The target is Polyketide cyclase / dehydrase and lipid transport, from the Bacteroidota/Chlorobiota group.

Target sequence: MRTLKNEVLIDAHIDKIWKSLAITDKLDTYDPTVKKSTATSEIKSGIGASRKVDMLDGKNWFEEKCTTYKPNKALEYTLTACSFPVHKLQHDYSFEQIGDKVKVIQKMNIEMKYGLLGKLMFAMLKSKWNSGNKQFLGGLKMASEKK

Starting minibinder: SSPDDEPSVEEAFDLIDYLLDMFLYSDEEEKKKKGGSKKKNEDELIALFSVIAIILSIIYAKLQ

Predicted structure:
């Protein structure tokens, strides 16, 4: 299990940030790496809410579901299927109020397919995936700070 | 599913495709942002093609 950690400081009320993160079919409105996010469950947020995410590259995709839902405190999505060489993936979000701003902390836990080959691939892919995660958090910041 | 899974021949070719896309073809925006430099680190390229060689060895072994 490998962990990627990223954070962003957002000048917005936590309720707005939470709404963006928690509603499954709105990801493509703020994540610049996503072409389309489609809800695959009846509920759009909360435990068990799920989505299919098609990436802008036209090749890669993943499916995930919400596995932790504590409003304004903790949110977690867990991978259920994907096009890339990952066996398990979770990404979770926590929040720290700093004056009028909110620090959003993302942790992404990854288990690669194919054992040792997977570990070697992760060492190469780590930087690329962190770049995508930073772009996602940047998009979240922009959407949250917008009126 | 097993965490020790070896890729099938088809999966192994898909892995090579994925790695090439991630490191040679979809790197254009990073190059432009850094002033259009083509300064791929020789160590990065060596690592990429070393991993591809390992994947090709797996393919070869499965075709025996």
């Amino acid at each position: 299990m490998r962990t990627l950690k990223n954070e962003v400081l957002i000048d917005a009320h936590i309720d707005k940030i939470w709404k963006s993160l928690a509603i499954t079919d709105k990801l493509d409105t703020y994540d610049p790496t996503v072409k389309k996010s489609t809800a695959t469950s009846e509920i759009k947020s909360g435990i068990g809410a799920s989505r299919k995410v098609d990436m802008l590259d036209g090749k890669n995709w993943f499916e995930e579901k919400c596995t932790t839902y504590k409003p304004n405190k903790a949110l977690e999505y867990t991978l259920t299927a994907c096009s890339f060489p990952v066996h398990k993936l979770q990404h979770d979000y926590s929040f720290e109020q700093i004056g009028d701003k909110v620090k959003v902390i993302q942790k992404m836990n990854i288990e690669m397919k194919y054992g040792l080959l997977g570990k070697l691939m992760f060492a190469m892919l780590k930087s690329k995936w962190n770049s995508g995660n930073k772009q996602f958090l940047g998009g979240l910041k922009m959407a949250s700070e917008k009126k | 599913s097993s965490p020790d899974d070896e890729p099938s021949v088809e999966e192994a070719f898909d892995l090579i495709d994925y790695l090439l896309d991630m490191f040679l073809y979809s790197d254009e925006e990073e190059k432009k942002k850094k002033g259009g430099s083509k300064k791929k680190n020789e160590d990065e390229l060596i690592a990429l093609f070393s991993v591809i060689a390992i994947i090709l060895s797996i393919i070869y072994a499965k075709l025996q």

All structures and binding outcomes here were computed, and none was measured in an experiment.

## Variant 1

Replacements L15G, D21P and M22F greatly reduced predicted binding. The binder's Leu15 had rested on target Pro85, Tyr114 and Met121, its Asp21 had formed a salt bridge with target Lys59, and its Met22 had touched target Leu125 and Lys128. The variant could not be placed reliably, perhaps because glycine and proline destabilized the first helix. The starting design remained the running best.

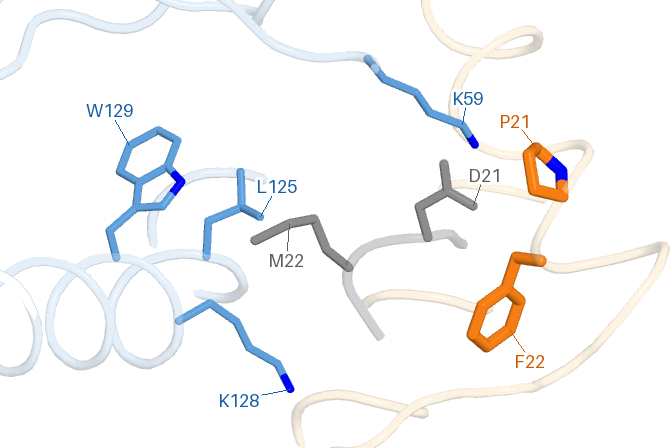
M22F and D21P laid onto the earlier pose, with old side chains gray, new ones orange, and target Lys59, Leu125, Lys128 and Trp129 blue. The close-ups each come from a single predicted structure, whose polar contacts are dashed; the discussion ignores those that don't recur across predictions.

## Variant 2

Computationally, the binder carrying D5A and A47Q bound better than the running best and replaced it. Its loop position 5 still only grazed target Tyr114, but Gln47 in the second helix settled against target Met124, which alanine had hardly reached. The longer side chain may have helped, although neither replacement was tested alone.

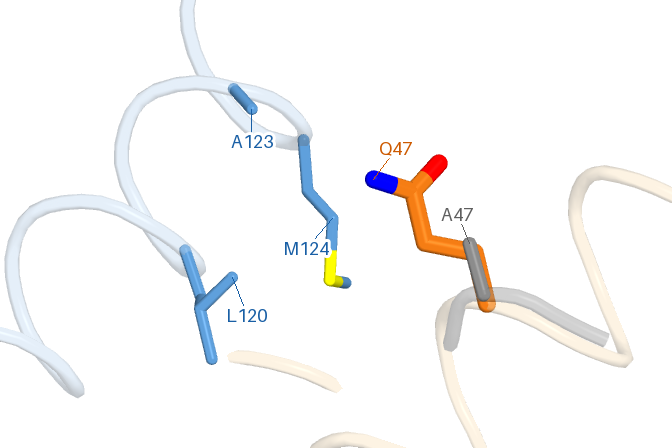
A47Q beside target Leu120, Ala123 and Met124.

## Variant 3

Following L15S, Y18D and I54L, the binder was expected to bind far less tightly. No dependable pose emerged. Its Tyr18 had lain against target Asn60, Phe84, Pro85 and Leu125 and hydrogen-bonded to Trp129, whereas its Ile54 had been peripheral. Small polar residues at 15 and 18 probably suited this largely hydrophobic patch poorly.

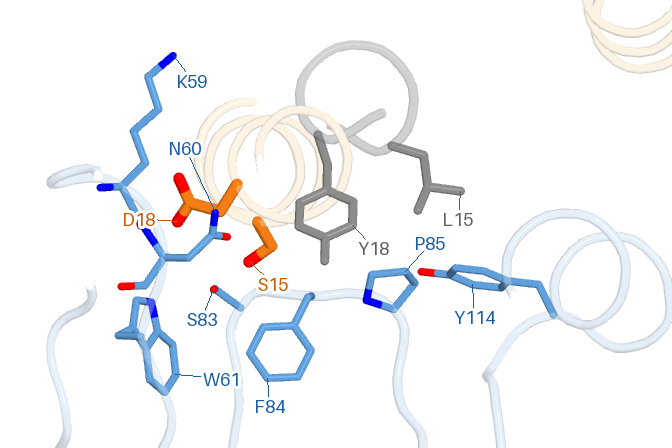
Y18D and L15S laid onto the earlier pose near target Asn60, Phe84, Pro85 and Tyr114.

## Variant 4

The prediction for Y18F with E44M was a roughly neutral change, and neither was kept. Binder Phe18 lost target Asn60 and the Trp129 hydrogen bond but retained Phe84, Pro85 and Leu125, suggesting that the ring mattered more than the hydroxyl. Binder position 44 made no lasting contact either way.

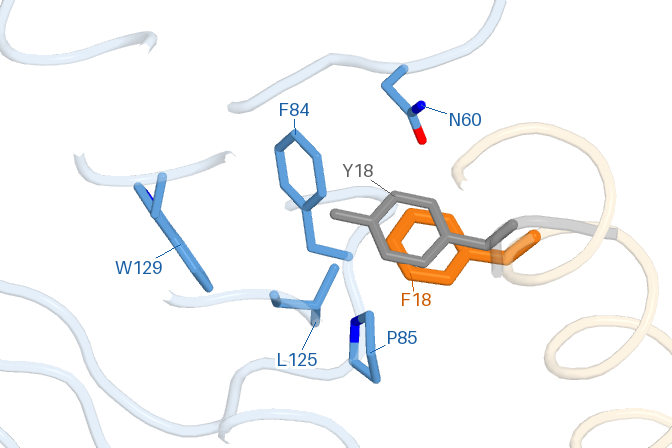
Y18F among target Asn60, Phe84, Pro85, Leu125 and Trp129.

## Variant 5

Together, D21E, M22L and I55K sharply reduced modelled binding and left the pose uncertain. Binder Ile55 had leaned on target Leu117, a greasy neighbor for a charged lysine, but the two replacements in the first helix may also have contributed.

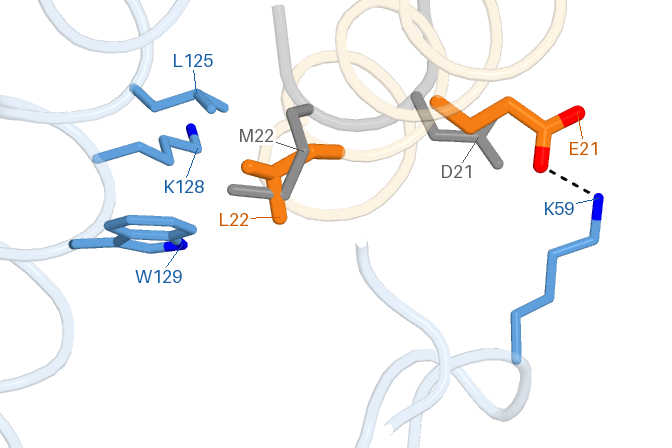
M22L and D21E with target Lys59, Leu125, Lys128 and Trp129.

## Variant 6

In the computation, the binder carrying L15I and M22Q bound comparably to the running best, which stayed. Its Ile15 lost target Pro85, while its Gln22 kept methionine's packing and added a backbone hydrogen bond to target Lys128. A loss and a gain may have cancelled.

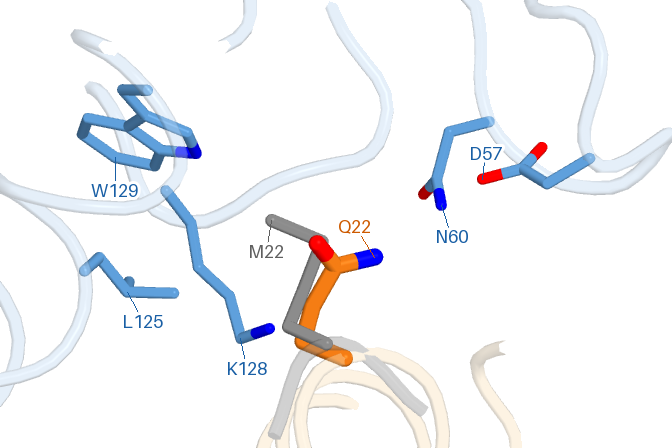
M22Q near target Leu125, Lys128 and Trp129.

## Variant 7

After L15I and Y18F, the binder was predicted to bind less tightly. Its Ile15 kept target Tyr114 but lost Pro85 and Met121, and its Phe18 lost target Asn60 and Trp129. Each replacement had appeared in a neutral pair, so thinning the contacts at both neighboring positions may have been too much.

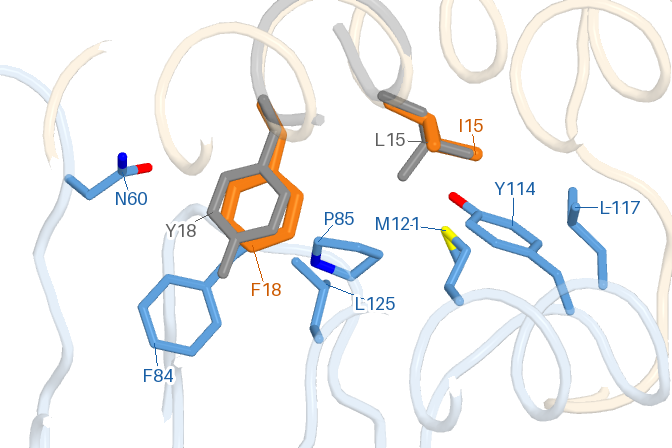
Y18F and L15I facing target Phe84, Pro85, Tyr114 and Met121.

## Variant 8

D27Q, E28K, V51A and I55L gave what was predicted to be a worse binder. Its positions 27 and 28 had no stable contacts before or after, and Leu55 still met target Leu117. Binder Ala51 touched target Leu120 instead of Met124, and binder Phe23 lost target Lys128. Reduced hydrophobic coverage was one plausible cause.

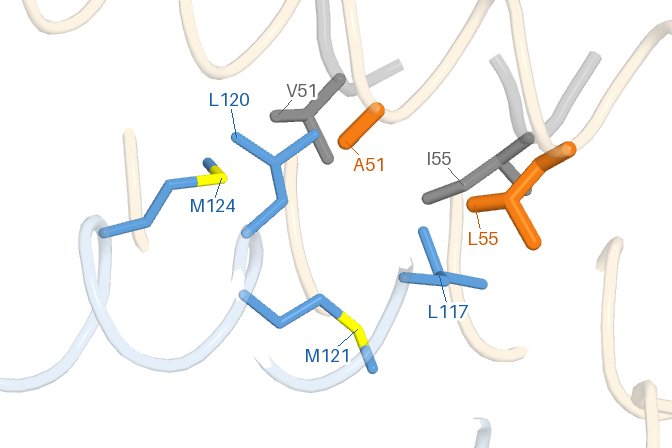
V51A and I55L opposite target Leu117, Leu120, Met121 and Met124.

## Variant 9

Y18F, M22Q and Y25F boosted predicted binding, and all three entered the running best. Binder Phe18 gave up the hydrogen bond but kept all of tyrosine's packing, including target Asn60. Binder Gln22 stayed on target Leu125 and traded packing against Lys128 for a backbone hydrogen bond. Binder position 25 had no persistent contact before or after, so the contacts explained the gain only partly.

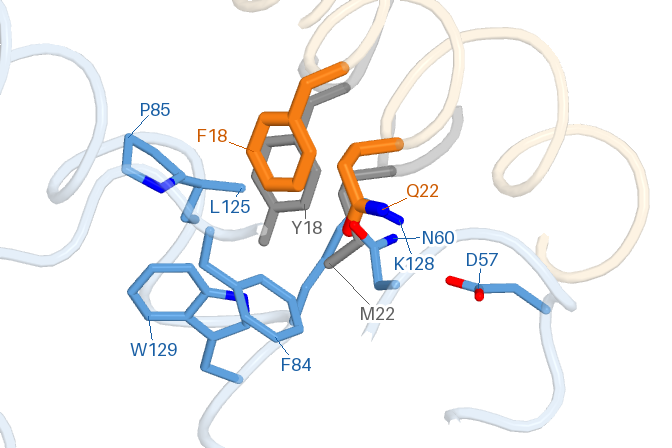
Y18F and M22Q with target Asn60, Phe84, Pro85, Leu125 and Lys128.

## Variant 10

Computationally, the binder carrying D21N, Q22M and V51L bound less well than the running best. Its Asn21 hydrogen-bonded to target Asp57 but lost the Lys59 salt bridge, and its Met22 lacked the bond to target Lys128. Binder Phe23 also left target Leu125 and Lys128. These losses apparently outweighed any benefit from Leu51 reaching more of the target helix.

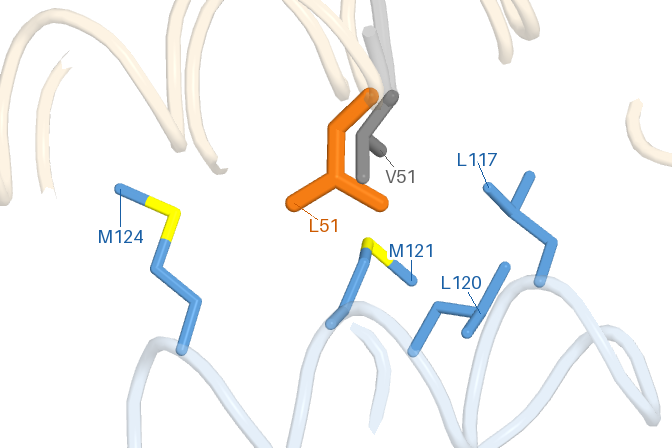
V51L against target Leu117, Leu120, Met121 and Met124.

## Variant 11

Following L19F, Q22M and F23L, the binder was expected to bind much less tightly. Its Phe19 kept target Met121 and Met124, but Met22 again lacked the hydrogen bond. Binder Phe23 had covered target Met124, Leu125 and Lys128, whereas the smaller leucine held none steadily, which may have accounted for part of the drop.

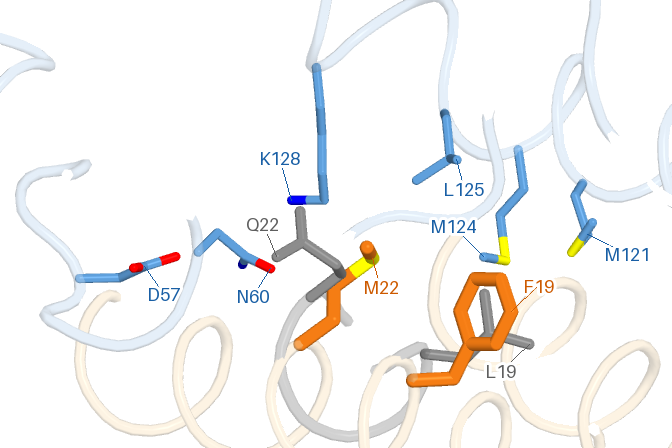
Q22M and L19F beside target Met121, Met124, Leu125 and Lys128.

## Variant 12

The prediction for A5F with P7F was a far worse binder. Its Phe7 retained proline's contacts with target Tyr114 and Leu117, and its Phe5 merely brushed them. Binder Pro3, however, lost target His87 and a backbone hydrogen bond with Tyr114. Adding bulky rings while removing a rigid proline may have reshaped the loop.

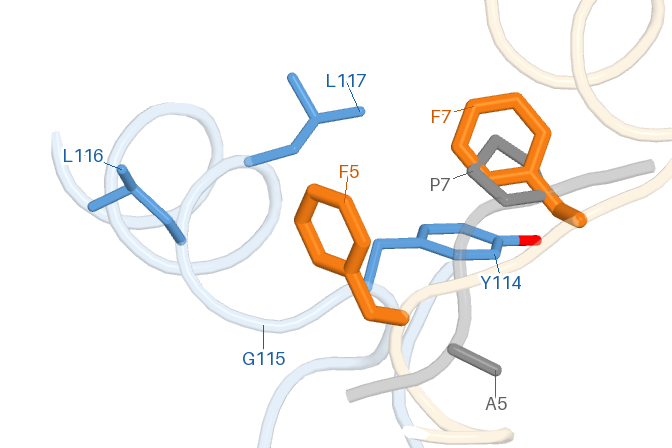
P7F and A5F near target Tyr114, Gly115, Leu116 and Leu117.

## Variant 13

P7G, D27Y, L48A and I55M greatly weakened predicted binding, leaving no trustworthy pose. In the running best, Pro7 and Ile55 both touched target Leu117, Asp27 formed a salt bridge with target Lys128, and Leu48 skimmed target Met124. Glycine may have loosened the loop, but the four effects could not be separated.

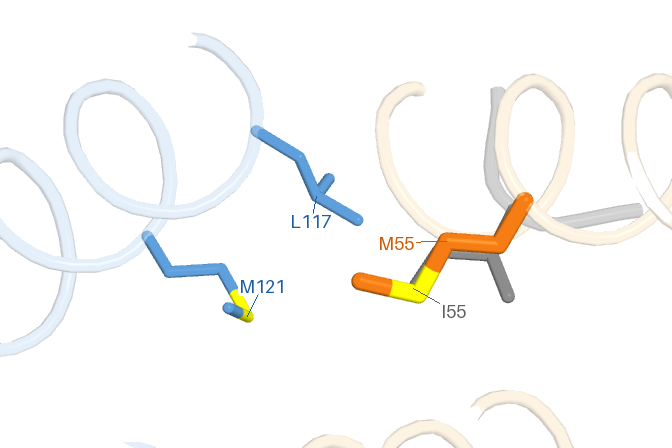
I55M laid onto the earlier pose beside target Leu117 and Met121.

## Variant 14

As modelled, the binder carrying E6D and L48V bound less favorably than the running best. Its position 6 still only brushed target Tyr114, and Val48 actually made fuller contact with target Met124. The contacts did not explain the decline, although valine generally suits helices less than leucine does.

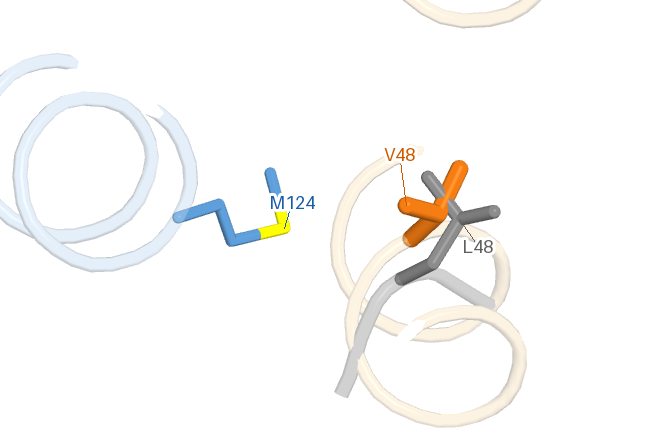
L48V next to target Met124.

## Variant 15

After P3K and D21L, the binder was predicted to bind less tightly. Its Pro3 had rested on target His87 and made backbone hydrogen bonds with Tyr114 and Gly115, all lost with lysine. Binder Leu21 touched target Asp57 and Lys59 but could form no salt bridge, and binder Gln22 lost its bond to target Lys128. Any of these losses could have mattered.

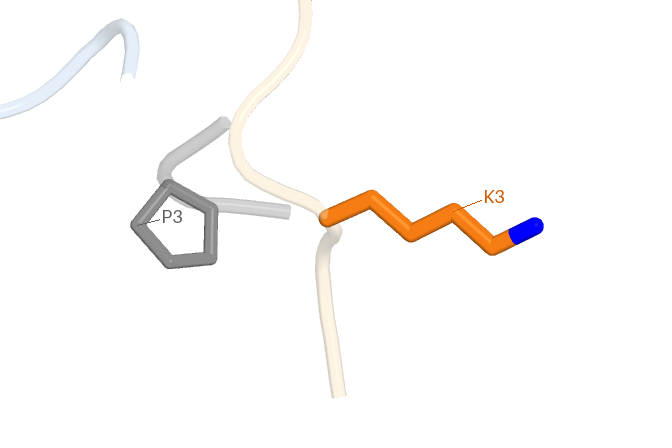
P3K, with the old binder laid onto the new pose and no target residue near enough to draw.

## Variant 16

D27Q, E44M, V51L and I55L gave what was predicted to be a better binder, which became the running best. Its Met44 newly reached target Met124, and its Leu51 spread across target Leu120, Met121 and Met124. Binder Phe25 gained target Lys128, and binder Lys40 hydrogen-bonded to target Ser127.

In exchange, the binder lost the Asp27 salt bridge, the Gln22 backbone bond and some Phe23 packing, while Leu55 only grazed target Leu117. Broader hydrophobic coverage may have outweighed these costs. Each replacement had appeared earlier in a neutral or worse variant, so context probably mattered.

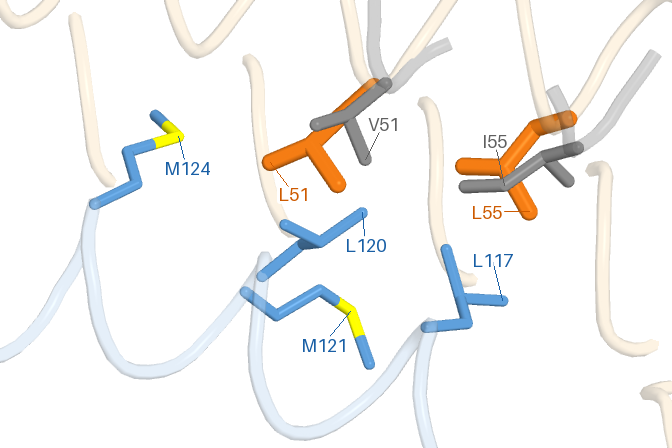
V51L and I55L along target Leu117, Leu120, Met121 and Met124.

## The resulting design

Variant 16 was the best overall, with far better predicted binding than the start. It carried D5A, Y18F, M22Q, Y25F, D27Q, E44M, A47Q, V51L and I55L.

Final sequence: SSPDAEPSVEEAFDLIDFLLDQFLFSQEEEKKKKGGSKKKNEDMLIQLFSLIAILLSIIYAKLQ

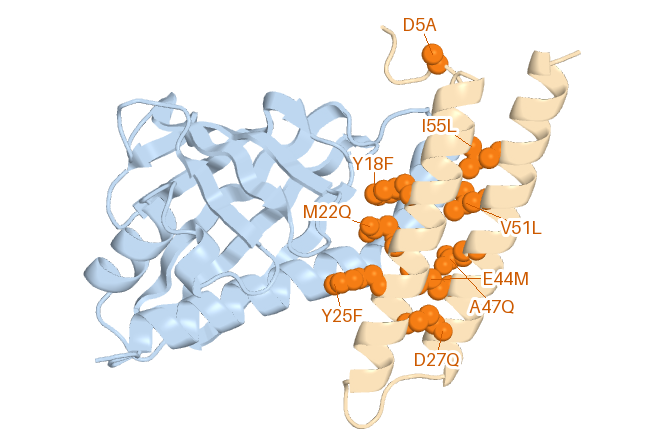
The final complex, with the target pale blue, the binder pale orange and side chains that differ from the start as orange spheres.

On the binder's first helix, the predictions favored leucine at 15 and an aromatic ring at 18, together covering target Phe84, Pro85, Tyr114, Met121 and Leu125. At the polar edge, they favored aspartate at 21 for target Lys59 and glutamine at 22 for target Lys128. On the second helix, they favored side chains long enough to gather around target Met124, as Met44, Gln47, Leu48 and Leu51 did. The binder's loop fared best with Pro3 and Pro7 kept beside target Tyr114.

Because replacements always came in groups, the warnings are inferences too. The predictions argued against small or polar residues at binder positions 15 and 18, helix breakers in the first helix, losing the charge at 21, shrinking 23 or 51, placing a charge at 55, and replacing either loop proline.